Q: The target is an ACT domain-containing protein from Spirochaetota.

Target sequence: MKIKQTSVALENKEGRLFELTYLLMRNQIDIRSFFVNEAAEFSGVHMILDKPDLALKVLKEKGYFVREVEVFALKADDRPGGLLKVLTVLKENGLNIEYVYGFGEKHEGKAIFVFRISDIDKAIEVIRSGLVESLDHDKVTGSRAASSWELVDTL

Starting minibinder: NEEEKKEEMKKKLKEHRKEVEEMLKELEESGKKGKVSKEDLNEAKNKLRKALRFIKYAEHGSPEMMELAVDAYEFAKEVLREMKKKQ

Structure prediction before any mutation:
Amino acid sequence: MKIKQTSVALENKEGRLFELTYLLMRNQIDIRSFFVNEAAEFSGVHMILDKPDLALKVLKEKGYFVREVEVFALKADDRPGGLLKVLTVLKENGLNIEYVYGFGEKHEGKAIFVFRISDIDKAIEVIRSGLVESLDHDKVTGSRAASSWELVDTL
Amino acid sequence: NEEEKKEEMKKKLKEHRKEVEEMLKELEESGKKGKVSKEDLNEAKNKLRKALRFIKYAEHGSPEMMELAVDAYEFAKEVLREMKKKQ
């Protein structure tokens, strides 16, 4: 349910992203997905890695500003309105999403999205109960559950 | 309460920034005593300057950047700790 994301602060200088990806490649660490949150002097590079513990060690040894953070993932058909339902459930429960990004791989033919949020434990609890209730409401009103979003246990 | 959490983190980073500034002063004093190589000293100072620059930047950044700045502060502490071992 909780997934390890590796977050790195990089200077906005030519070659810094190449250096990071080269170091990971040399250590045989695969980048399964990433998101860059650009800013003026520094960018946040957020990655889902196949070997997050090794990556954290290697990156710290090389002097990167790096931390491991908890995120969660949802899989769903990529249909209109699906993300809005998730955002609505979270908003109604006072939860703010910091960012969302695509995972880049599909699971059982469904797209996977990674979510960073302020209170991950509450978000997971709310999504479980809220998505179930939302799907049941859609069935009652005759609205099809065109988007069925599910928590991903592991990537 | 998210605004309150942001203000608490901003205050924390200002304290961290000042601590890193003191670490740099400590490194400068160590260099005057000549107990470590010039190369090791310059490398440590550059690492602390990078951390300091990032912390200063992150004080006014997104919550995400603020979280990363805590790791930059921890990195600075480790750099200083390692330099003390070489003395």
């Amino acid at each position: 349910m909780k997934i390890k994301q590796t977050s790195v602060a990089l200077e906005n200088k030519e070659g810094r992203l190449f250096e990071l990806t080269y170091l990971l490649m040399r250590n045989q660490i695969d980048i399964r997905s990433f998101f860059v949150n650009e800013a003026a002097e520094f960018s946040g590079v957020h990655m889902i890695l196949d070997k997050p513990d090794l990556a954290l060690k290697v990156l710290k040894e090389k002097g990167y500003f790096v931390r491991e953070v908890e995120v969660f993932a949802l899989k769903a058909d990529d249909r209109p309105g699906g993300l809005l339902k998730v955002l609505t459930v979270l908003k109604e429960n006072g939860l703010n999403i910091e960012y969302v990004y695509g995972f880049g791989e599909k699971h059982e033919g469904k797209a996977i999205f990674v979510f960073r949020i302020s209170d991950i434990d509450k978000a997971i609890e709310v999504i479980r109960s809220g998505l179930v209730e939302s799907l049941d409401h859609d069935k009652v009103t005759g609205s099809r559950a065109a988007s069925s979003w599910e928590l991903v246990d592991t990537l | 309460n998210e605004e309150e959490k942001k203000e608490e983190m901003k205050k924390k980073l200002k304290e961290h920034r000042k601590e890193v500034e003191e670490m740099l002063k400590e490194l400068e004093e160590s260099g005057k005593k000549g107990k470590v190589s010039k190369e090791d000293l310059n490398e440590a100072k550059n690492k602390l300057r990078k951390a300091l620059r990032f912390i200063k930047y992150a004080e006014h950044g997104s919550p995400e950047m603020m979280e990363l700045a805590v790791d930059a502060y921890e990195f600075a502490k480790e750099v200083l700790r390692e330099m003390k071992k070489k003395q």

A: All structures and binding changes here are a computational model's predictions, not observations.

Q: The binder's Tyr57, in helix 2, rests against target Ala39, Glu41 and Phe42 and hydrogen-bonds to the Ala40 backbone. Could Tyr57Asn weaken the interaction?

A: Yes, it likely weakens it. The mutant has no reliable modelled placement, perhaps because asparagine is too small to cover this target loop. The starting design remains the template, the best so far, on which each mutant is built.

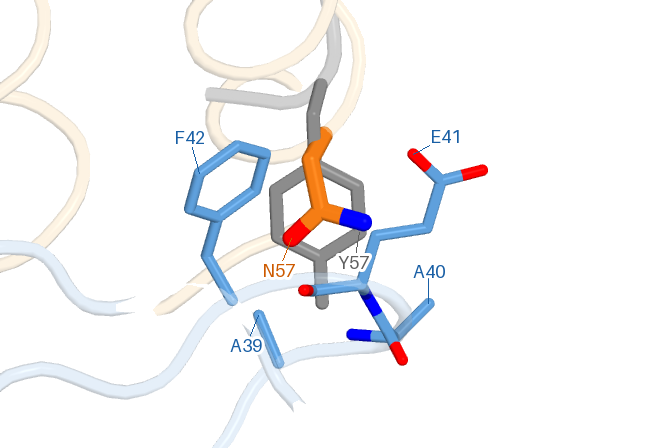
Tyr57Asn, with the old side chain gray, the new one orange, and target Ala39, Ala40, Glu41 and Phe42 blue. These views use one predicted model apiece and draw its polar contacts as dashes; the description keeps to bonds found in a majority of the models.

Q: Phe75, in binder helix 3, touches target Gly63 and Phe65. Does Tyr57Phe/Phe75His impair binding?

A: No, it improves predicted binding and becomes the template. Phe57 keeps the loop packing without the hydrogen bond, suggesting that the ring matters more than the hydroxyl. His75 retains target Phe65. Either substitution could supply the gain.

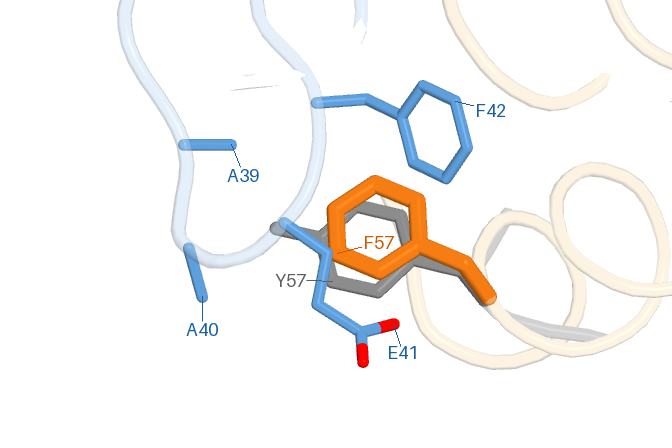
Tyr57Phe beside target Ala39, Ala40, Glu41 and Phe42.

Q: In helix 3, Met65 lies against target Phe42 and Ser43, and Ala72 against target Phe65. Does Met65Leu/Ala72Leu bind less well than the template?

A: Yes, far less well in the prediction, with no dependable bound arrangement. Leucine may be too bulky for the alanine's space, though the two effects cannot be separated.

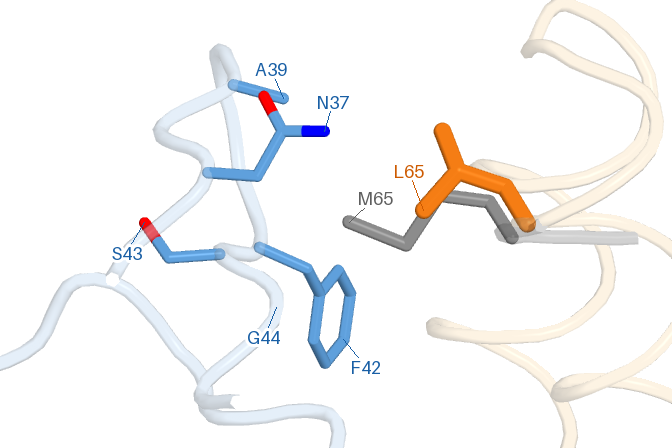
Met65Leu overlaid on the template's pose, near target Phe42 and Ser43.

Q: Binder Glu67 forms salt bridges with target Arg67 and Arg116. Could Glu67Asp/Ala72Val, which also changes that alanine, weaken the interaction?

A: Yes, it probably does. Val72 still meets target Phe65, and Asp67 touches target Arg67, but the salt bridges disappear. Aspartate may be too short to pair with the arginines.

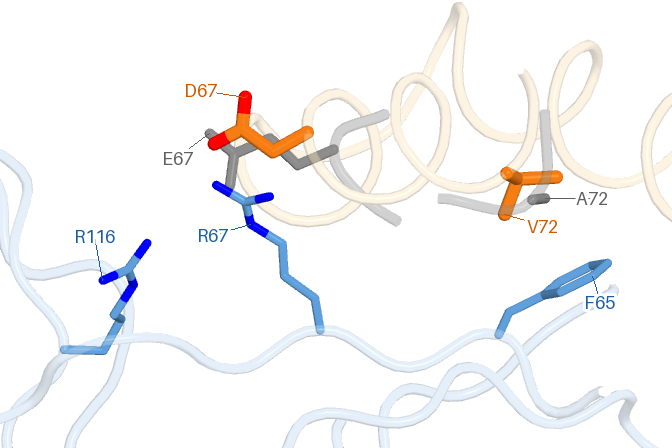
Glu67Asp/Ala72Val with target Phe65, Arg67 and Arg116.

Q: The binder's Asn1 has no lasting target contact, and Asp71 in helix 3 only grazes target Val66 and Arg67. Does Asn1Ser/Asp71Ala impair binding?

A: No, predicted binding improves greatly, and both substitutions carry forward. Ser1 stays free and Ala71 just brushes target Phe65 and Val66, so contacts do not explain the gain. Alanine may stabilize the helix or spare the cost of partly burying a charge.

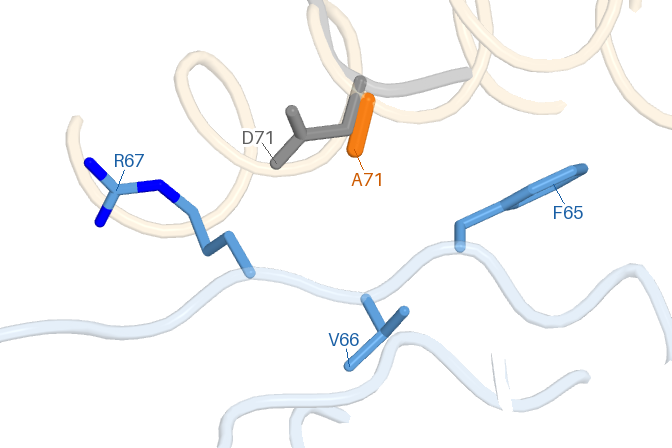
Asp71Ala near target Phe65, Val66 and Arg67.

Q: Ala76, in helix 3, makes no persistent contact with the target. Does Ala76Ile bind less well than the template?

A: Yes, it is computed to bind far less well. Isoleucine does not engage the target either, so the cause may be internal, such as a branched side chain crowding the binder's helices.

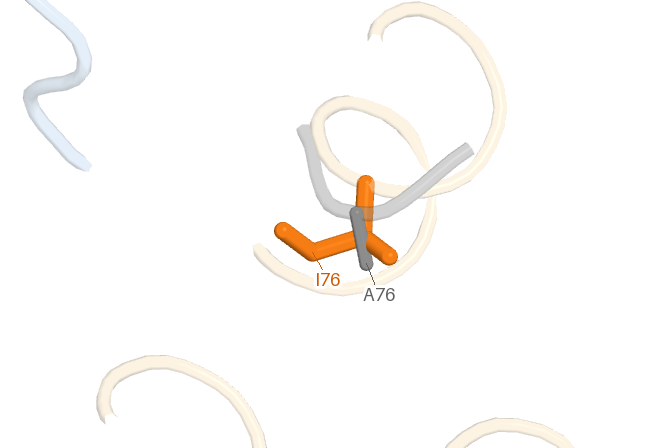
Ala76Ile, with no target residue close enough to draw.

Q: Binder Leu68 sits on the target's strands at Ser7, Val8, Ala9, Val66 and Arg67, while Met65 covers target Phe42 and Ser43. Could Met65Lys/Leu68Glu weaken the interaction?

A: Yes, likely by a lot, and no trustworthy complex emerges. Both substitutions put charges where nonpolar side chains pack, and stripping water from those charges is probably costly.

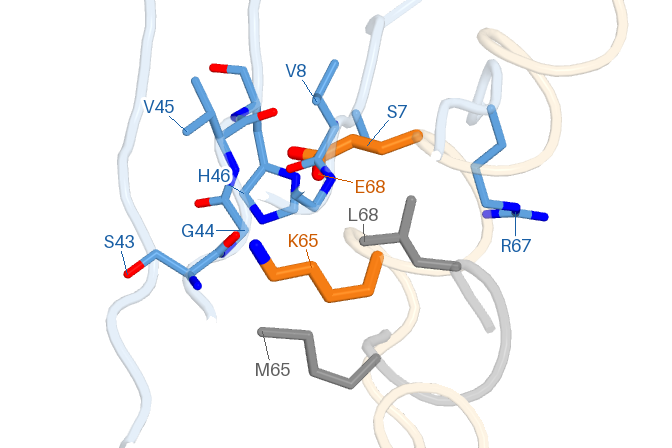
Met65Lys/Leu68Glu overlaid on the template's pose, near target Ser7, Val8, Ala9 and Ser43.

Q: Lys47, in helix 2, has no stable partner on the target. Does Lys47Leu impair binding?

A: No, modelled binding improves, and Leu47 joins the template. It packs against target Gly63 and Phe65, plausibly extending the nonpolar cover around that ring. Binder Lys50 and His75 gain hydrogen bonds to the target backbone at Gly63 and Tyr64 respectively, although Lys50 leaves target Glu11.

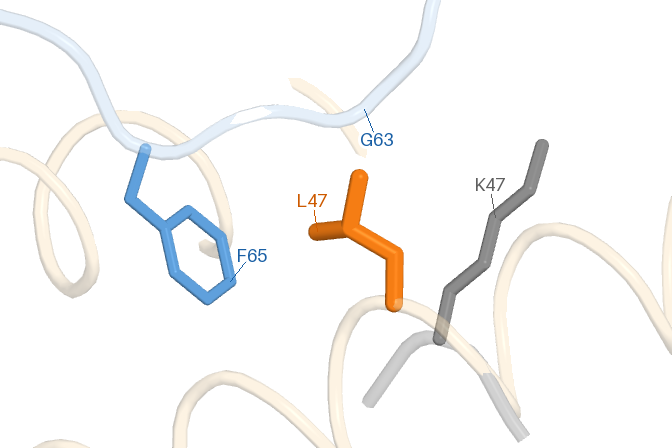
Lys47Leu beside target Gly63 and Phe65.

Q: Binder Glu64 touches target His46 and Tyr99, close to the like-charged Glu98, and binder Glu67 pairs with target Arg67. Does Glu64Gln/Glu67Leu bind less well than the template?

A: Yes, less well by prediction. Gln64 keeps only Tyr99, Leu67 touches Arg67 without a salt bridge, and binder Leu68 loses that arginine. The lost interactions seem to outweigh any relief of repulsion.

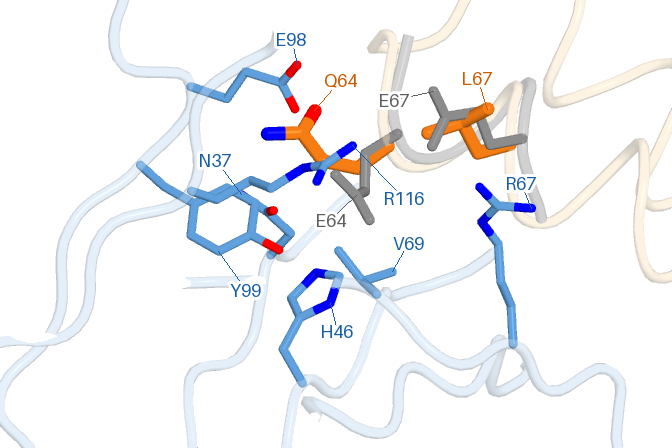
Glu64Gln/Glu67Leu with target His46, Arg67, Glu98 and Tyr99.

Q: Could Leu68Phe weaken the interaction, given the leucine's seat on target Ser7, Val8, Ala9, Val66 and Arg67?

A: Yes, it likely weakens it. The ring reaches target Gly44 and His46 but gives up Val66. Binder Glu64 trades target Tyr99 for a hydrogen bond to Asn37, and binder Met65 loses target Ser43. In this template, the extra bulk may displace its neighbors.

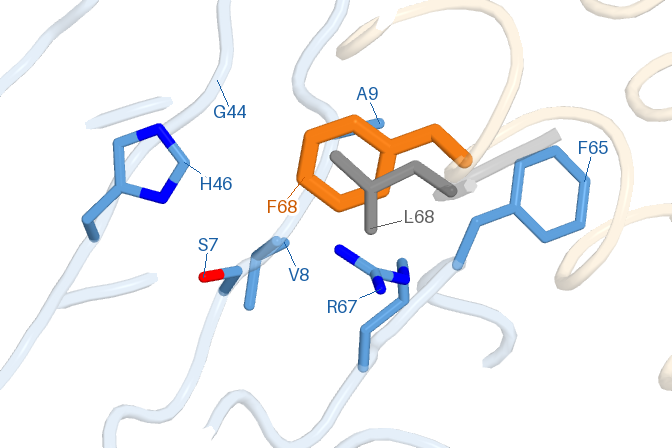
Leu68Phe among target Ser7, Val8, Ala9, Gly44 and His46.

Q: Phe54, in helix 2, contacts target Ala9, Phe42 and Phe65, sharing Ala9 with binder Leu68. Does Phe54Tyr/Leu68Glu impair binding?

A: Yes, predicted binding is severely impaired, and the binder's placement is uncertain. A buried charge at 68 is the suspect, since both mutants carrying it fare badly, but the added hydroxyl could contribute.

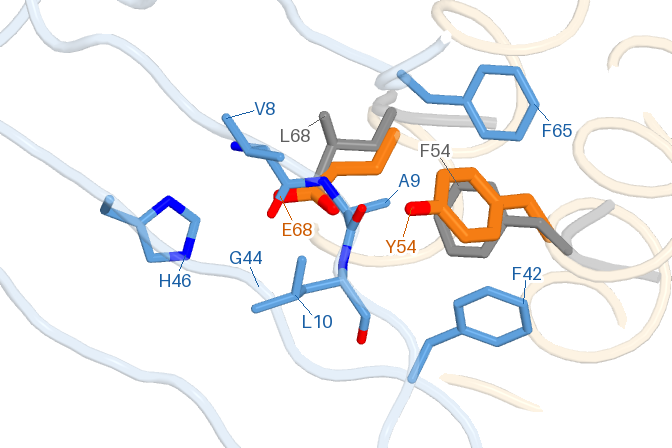
Phe54Tyr/Leu68Glu overlaid on the template's pose, near target Ala9, Phe42 and Phe65.

Q: At the same two positions, does Phe54Leu/Leu68Phe bind less well than the template?

A: No, it is expected to bind better, and it becomes the template. Leu54 keeps target Phe42 and Phe65 but releases Ala9, while Phe68 covers target Ser7, Val8, Ala9, Gly44 and Arg67. Binder Arg53 also gains target Phe42, and Lys50 regains target Glu11. Since Leu68Phe alone is unfavorable, the smaller residue at 54 probably makes room for the ring.

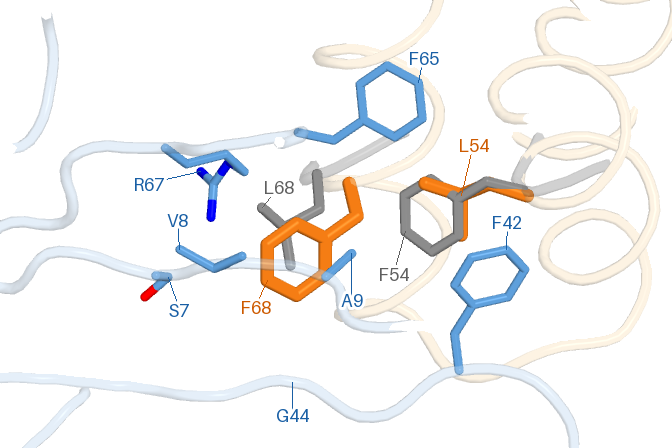
Phe54Leu/Leu68Phe with target Ala9, Phe42, Gly44 and Phe65.

Q: Could Leu54Met/Phe68Met, replacing that newly packed pair, weaken the interaction?

A: Yes, that is likely. Met54 adds target Ala9, but Met68 misses target Gly44, and binder Met65 comes off target Phe42 and Ser43. Flexible methionines may fill this space less firmly than leucine and a rigid ring.

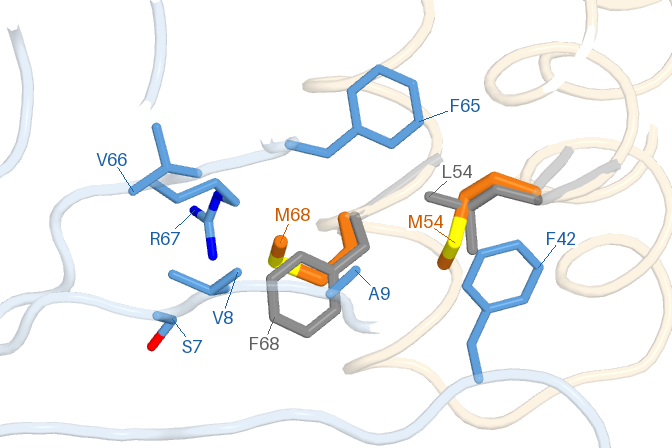
Leu54Met/Phe68Met near target Ser7, Ala9, Phe42 and Phe65.

Q: Binder Lys50 touches target Glu11 and Phe65 and hydrogen-bonds to the Gly63 backbone, while Phe57 spans target Ala39 through Phe42. Does Lys50Phe/Phe57Ser impair binding?

A: Yes, computed binding falls sharply. Phe50 keeps the packing but cannot make the hydrogen bond, and Ser57 scarcely reaches target Glu41 and Phe42. Binder Glu78 also loses its salt bridge to target Lys60. As with Tyr57Asn, removing the ring may be costly, though it is not isolated here.

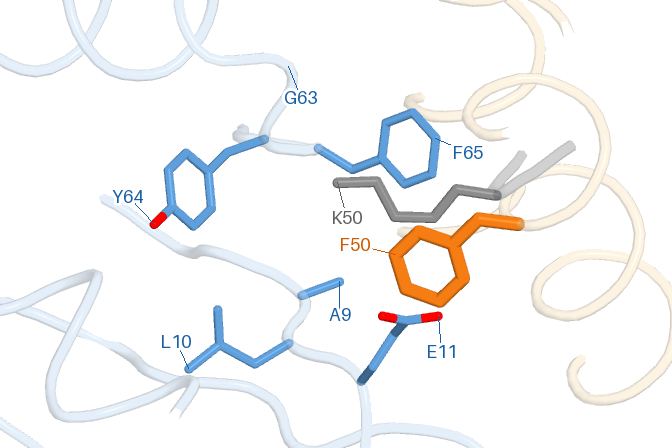
Lys50Phe beside target Glu11, Gly63 and Phe65.

Q: Binder Leu47 lies on target Gly63 and Phe65, and Glu64 now hydrogen-bonds to target Asn37 and His46. Does Leu47Phe/Glu64Asp bind less well than the template?

A: Yes, far less well in the model. Phe47 keeps the same partners, but the shorter Asp64 holds only His46. Binder Lys50 and His75 lose hydrogen bonds to the target backbone, suggesting a shift in how the helices sit.

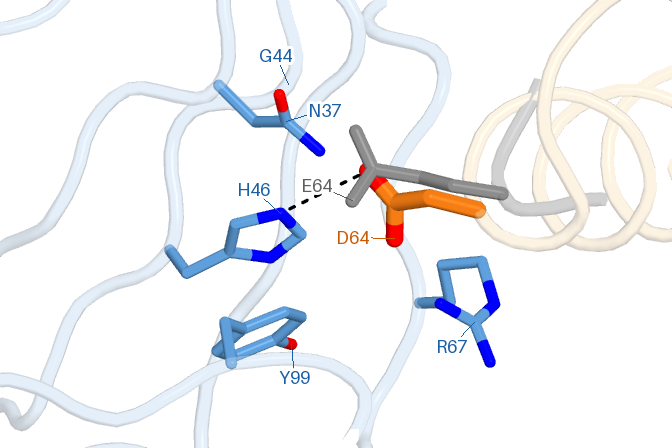
Glu64Asp with target Asn37, His46 and Tyr99.

Q: Could Met65Gln/Glu78Asp weaken the interaction? In helix 3, Met65 contacts target Phe42 and Ser43, and Glu78 pairs with target Lys60.

A: Unlikely; it should stay similar, and the template is unchanged. Gln65 only skims target Ala39 and Asp78 loses the salt bridge, while binder Lys50 gains target Phe42. The old contacts appear dispensable or readily offset.

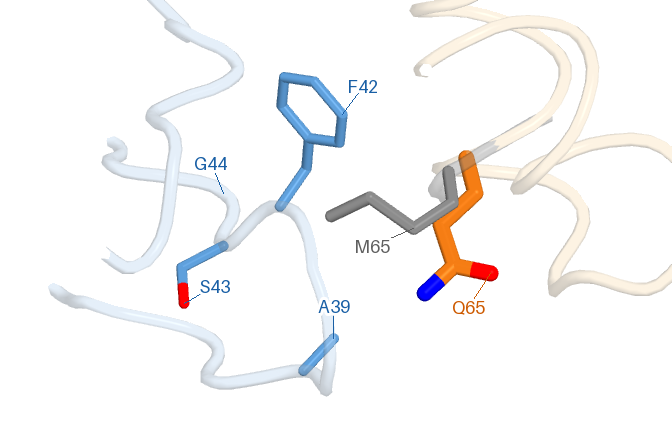
Met65Gln near target Ala39, Phe42 and Ser43.

Q: Does Leu47Phe alone, at the contact with target Gly63 and Phe65, impair binding?

A: Yes, binding is predicted to be impaired. Phe47 touches both residues, but binder His75 loses them, as though the ring crowds it out. The larger drop with Leu47Phe/Glu64Asp suggests that Asp64 adds its own penalty.

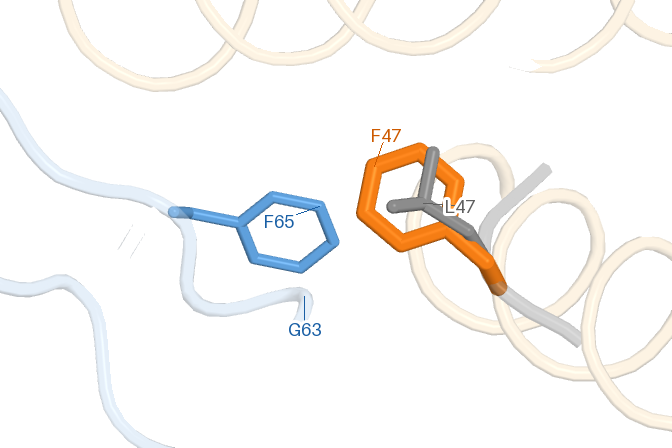
Leu47Phe beside target Gly63 and Phe65.

Q: Binder Glu64 bonds to target Asn37 and His46, and Phe68 covers target Ser7 through Ala9, Gly44 and Arg67. Does Glu64Asp/Phe68Gln bind less well than the template?

A: Yes, predicted binding is much weaker. Asp64 keeps its hydrogen bonds this time, but Gln68 loses Gly44 and Arg67, and binder Leu47, Lys50 and Phe57 shed contacts too. New bonds from binder Glu2 to target Asn96 and Ser118 do not compensate. A polar amide probably replaces the ring poorly, though Asp64 may share the blame.

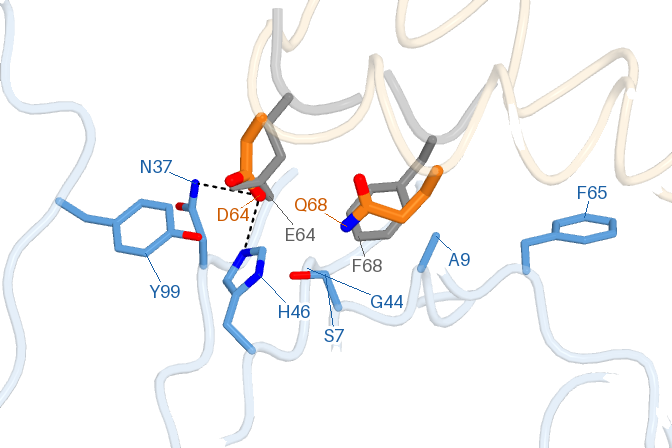
Glu64Asp/Phe68Gln with target Ser7, Ala9, Asn37, Gly44 and His46.

Q: Which design comes out best overall?

A: It carries Asn1Ser/Lys47Leu/Phe54Leu/Tyr57Phe/Leu68Phe/Asp71Ala/Phe75His. Its interface is confidently modelled, and it is predicted to bind far better than the starting design.

Final sequence: SEEEKKEEMKKKLKEHRKEVEEMLKELEESGKKGKVSKEDLNEAKNLLRKALRLIKFAEHGSPEMMEFAVAAYEHAKEVLREMKKKQ

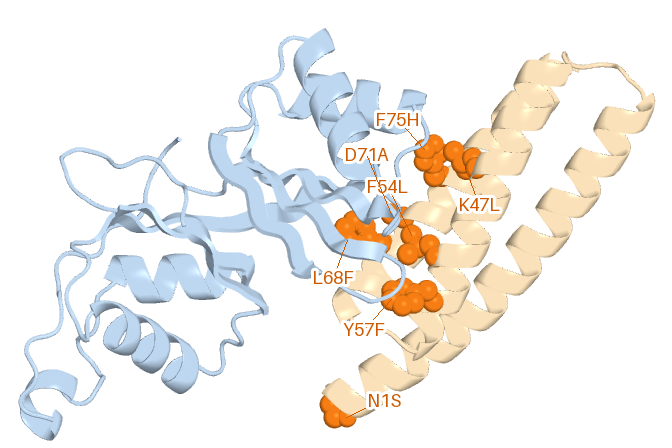
The final complex, with the target pale blue, the binder pale orange, and side chains that differ from the start as orange spheres.

Q: What does this target want from a binder?

A: The predictions favor a closely fitted nonpolar face on helices 2 and 3. Leucine at binder 47 and 54 and alanine at 72 surround target Phe65, while an aromatic ring at 57 covers target Ala39 through Phe42. Position 68 needs a hydrophobic side chain on the target's strands, with phenylalanine favored when 54 is leucine, so those sizes are best chosen together.

Around that core, they favor glutamate at binder 64 for target Asn37 and His46, and at 67 for target Arg67 and Arg116. Binder Lys50 and His75 supply hydrogen bonds to the target backbone, and Ala71 is favored together with Ser1. Positions 65 and 78 seem more tolerant.

The predictions argue against small polar residues at 57, phenylalanine at 47 and isoleucine at 76. From paired substitutions only, they also discourage charged or polar residues at 68, extra bulk at 72, and shortening or neutralizing the glutamates at 64 and 67.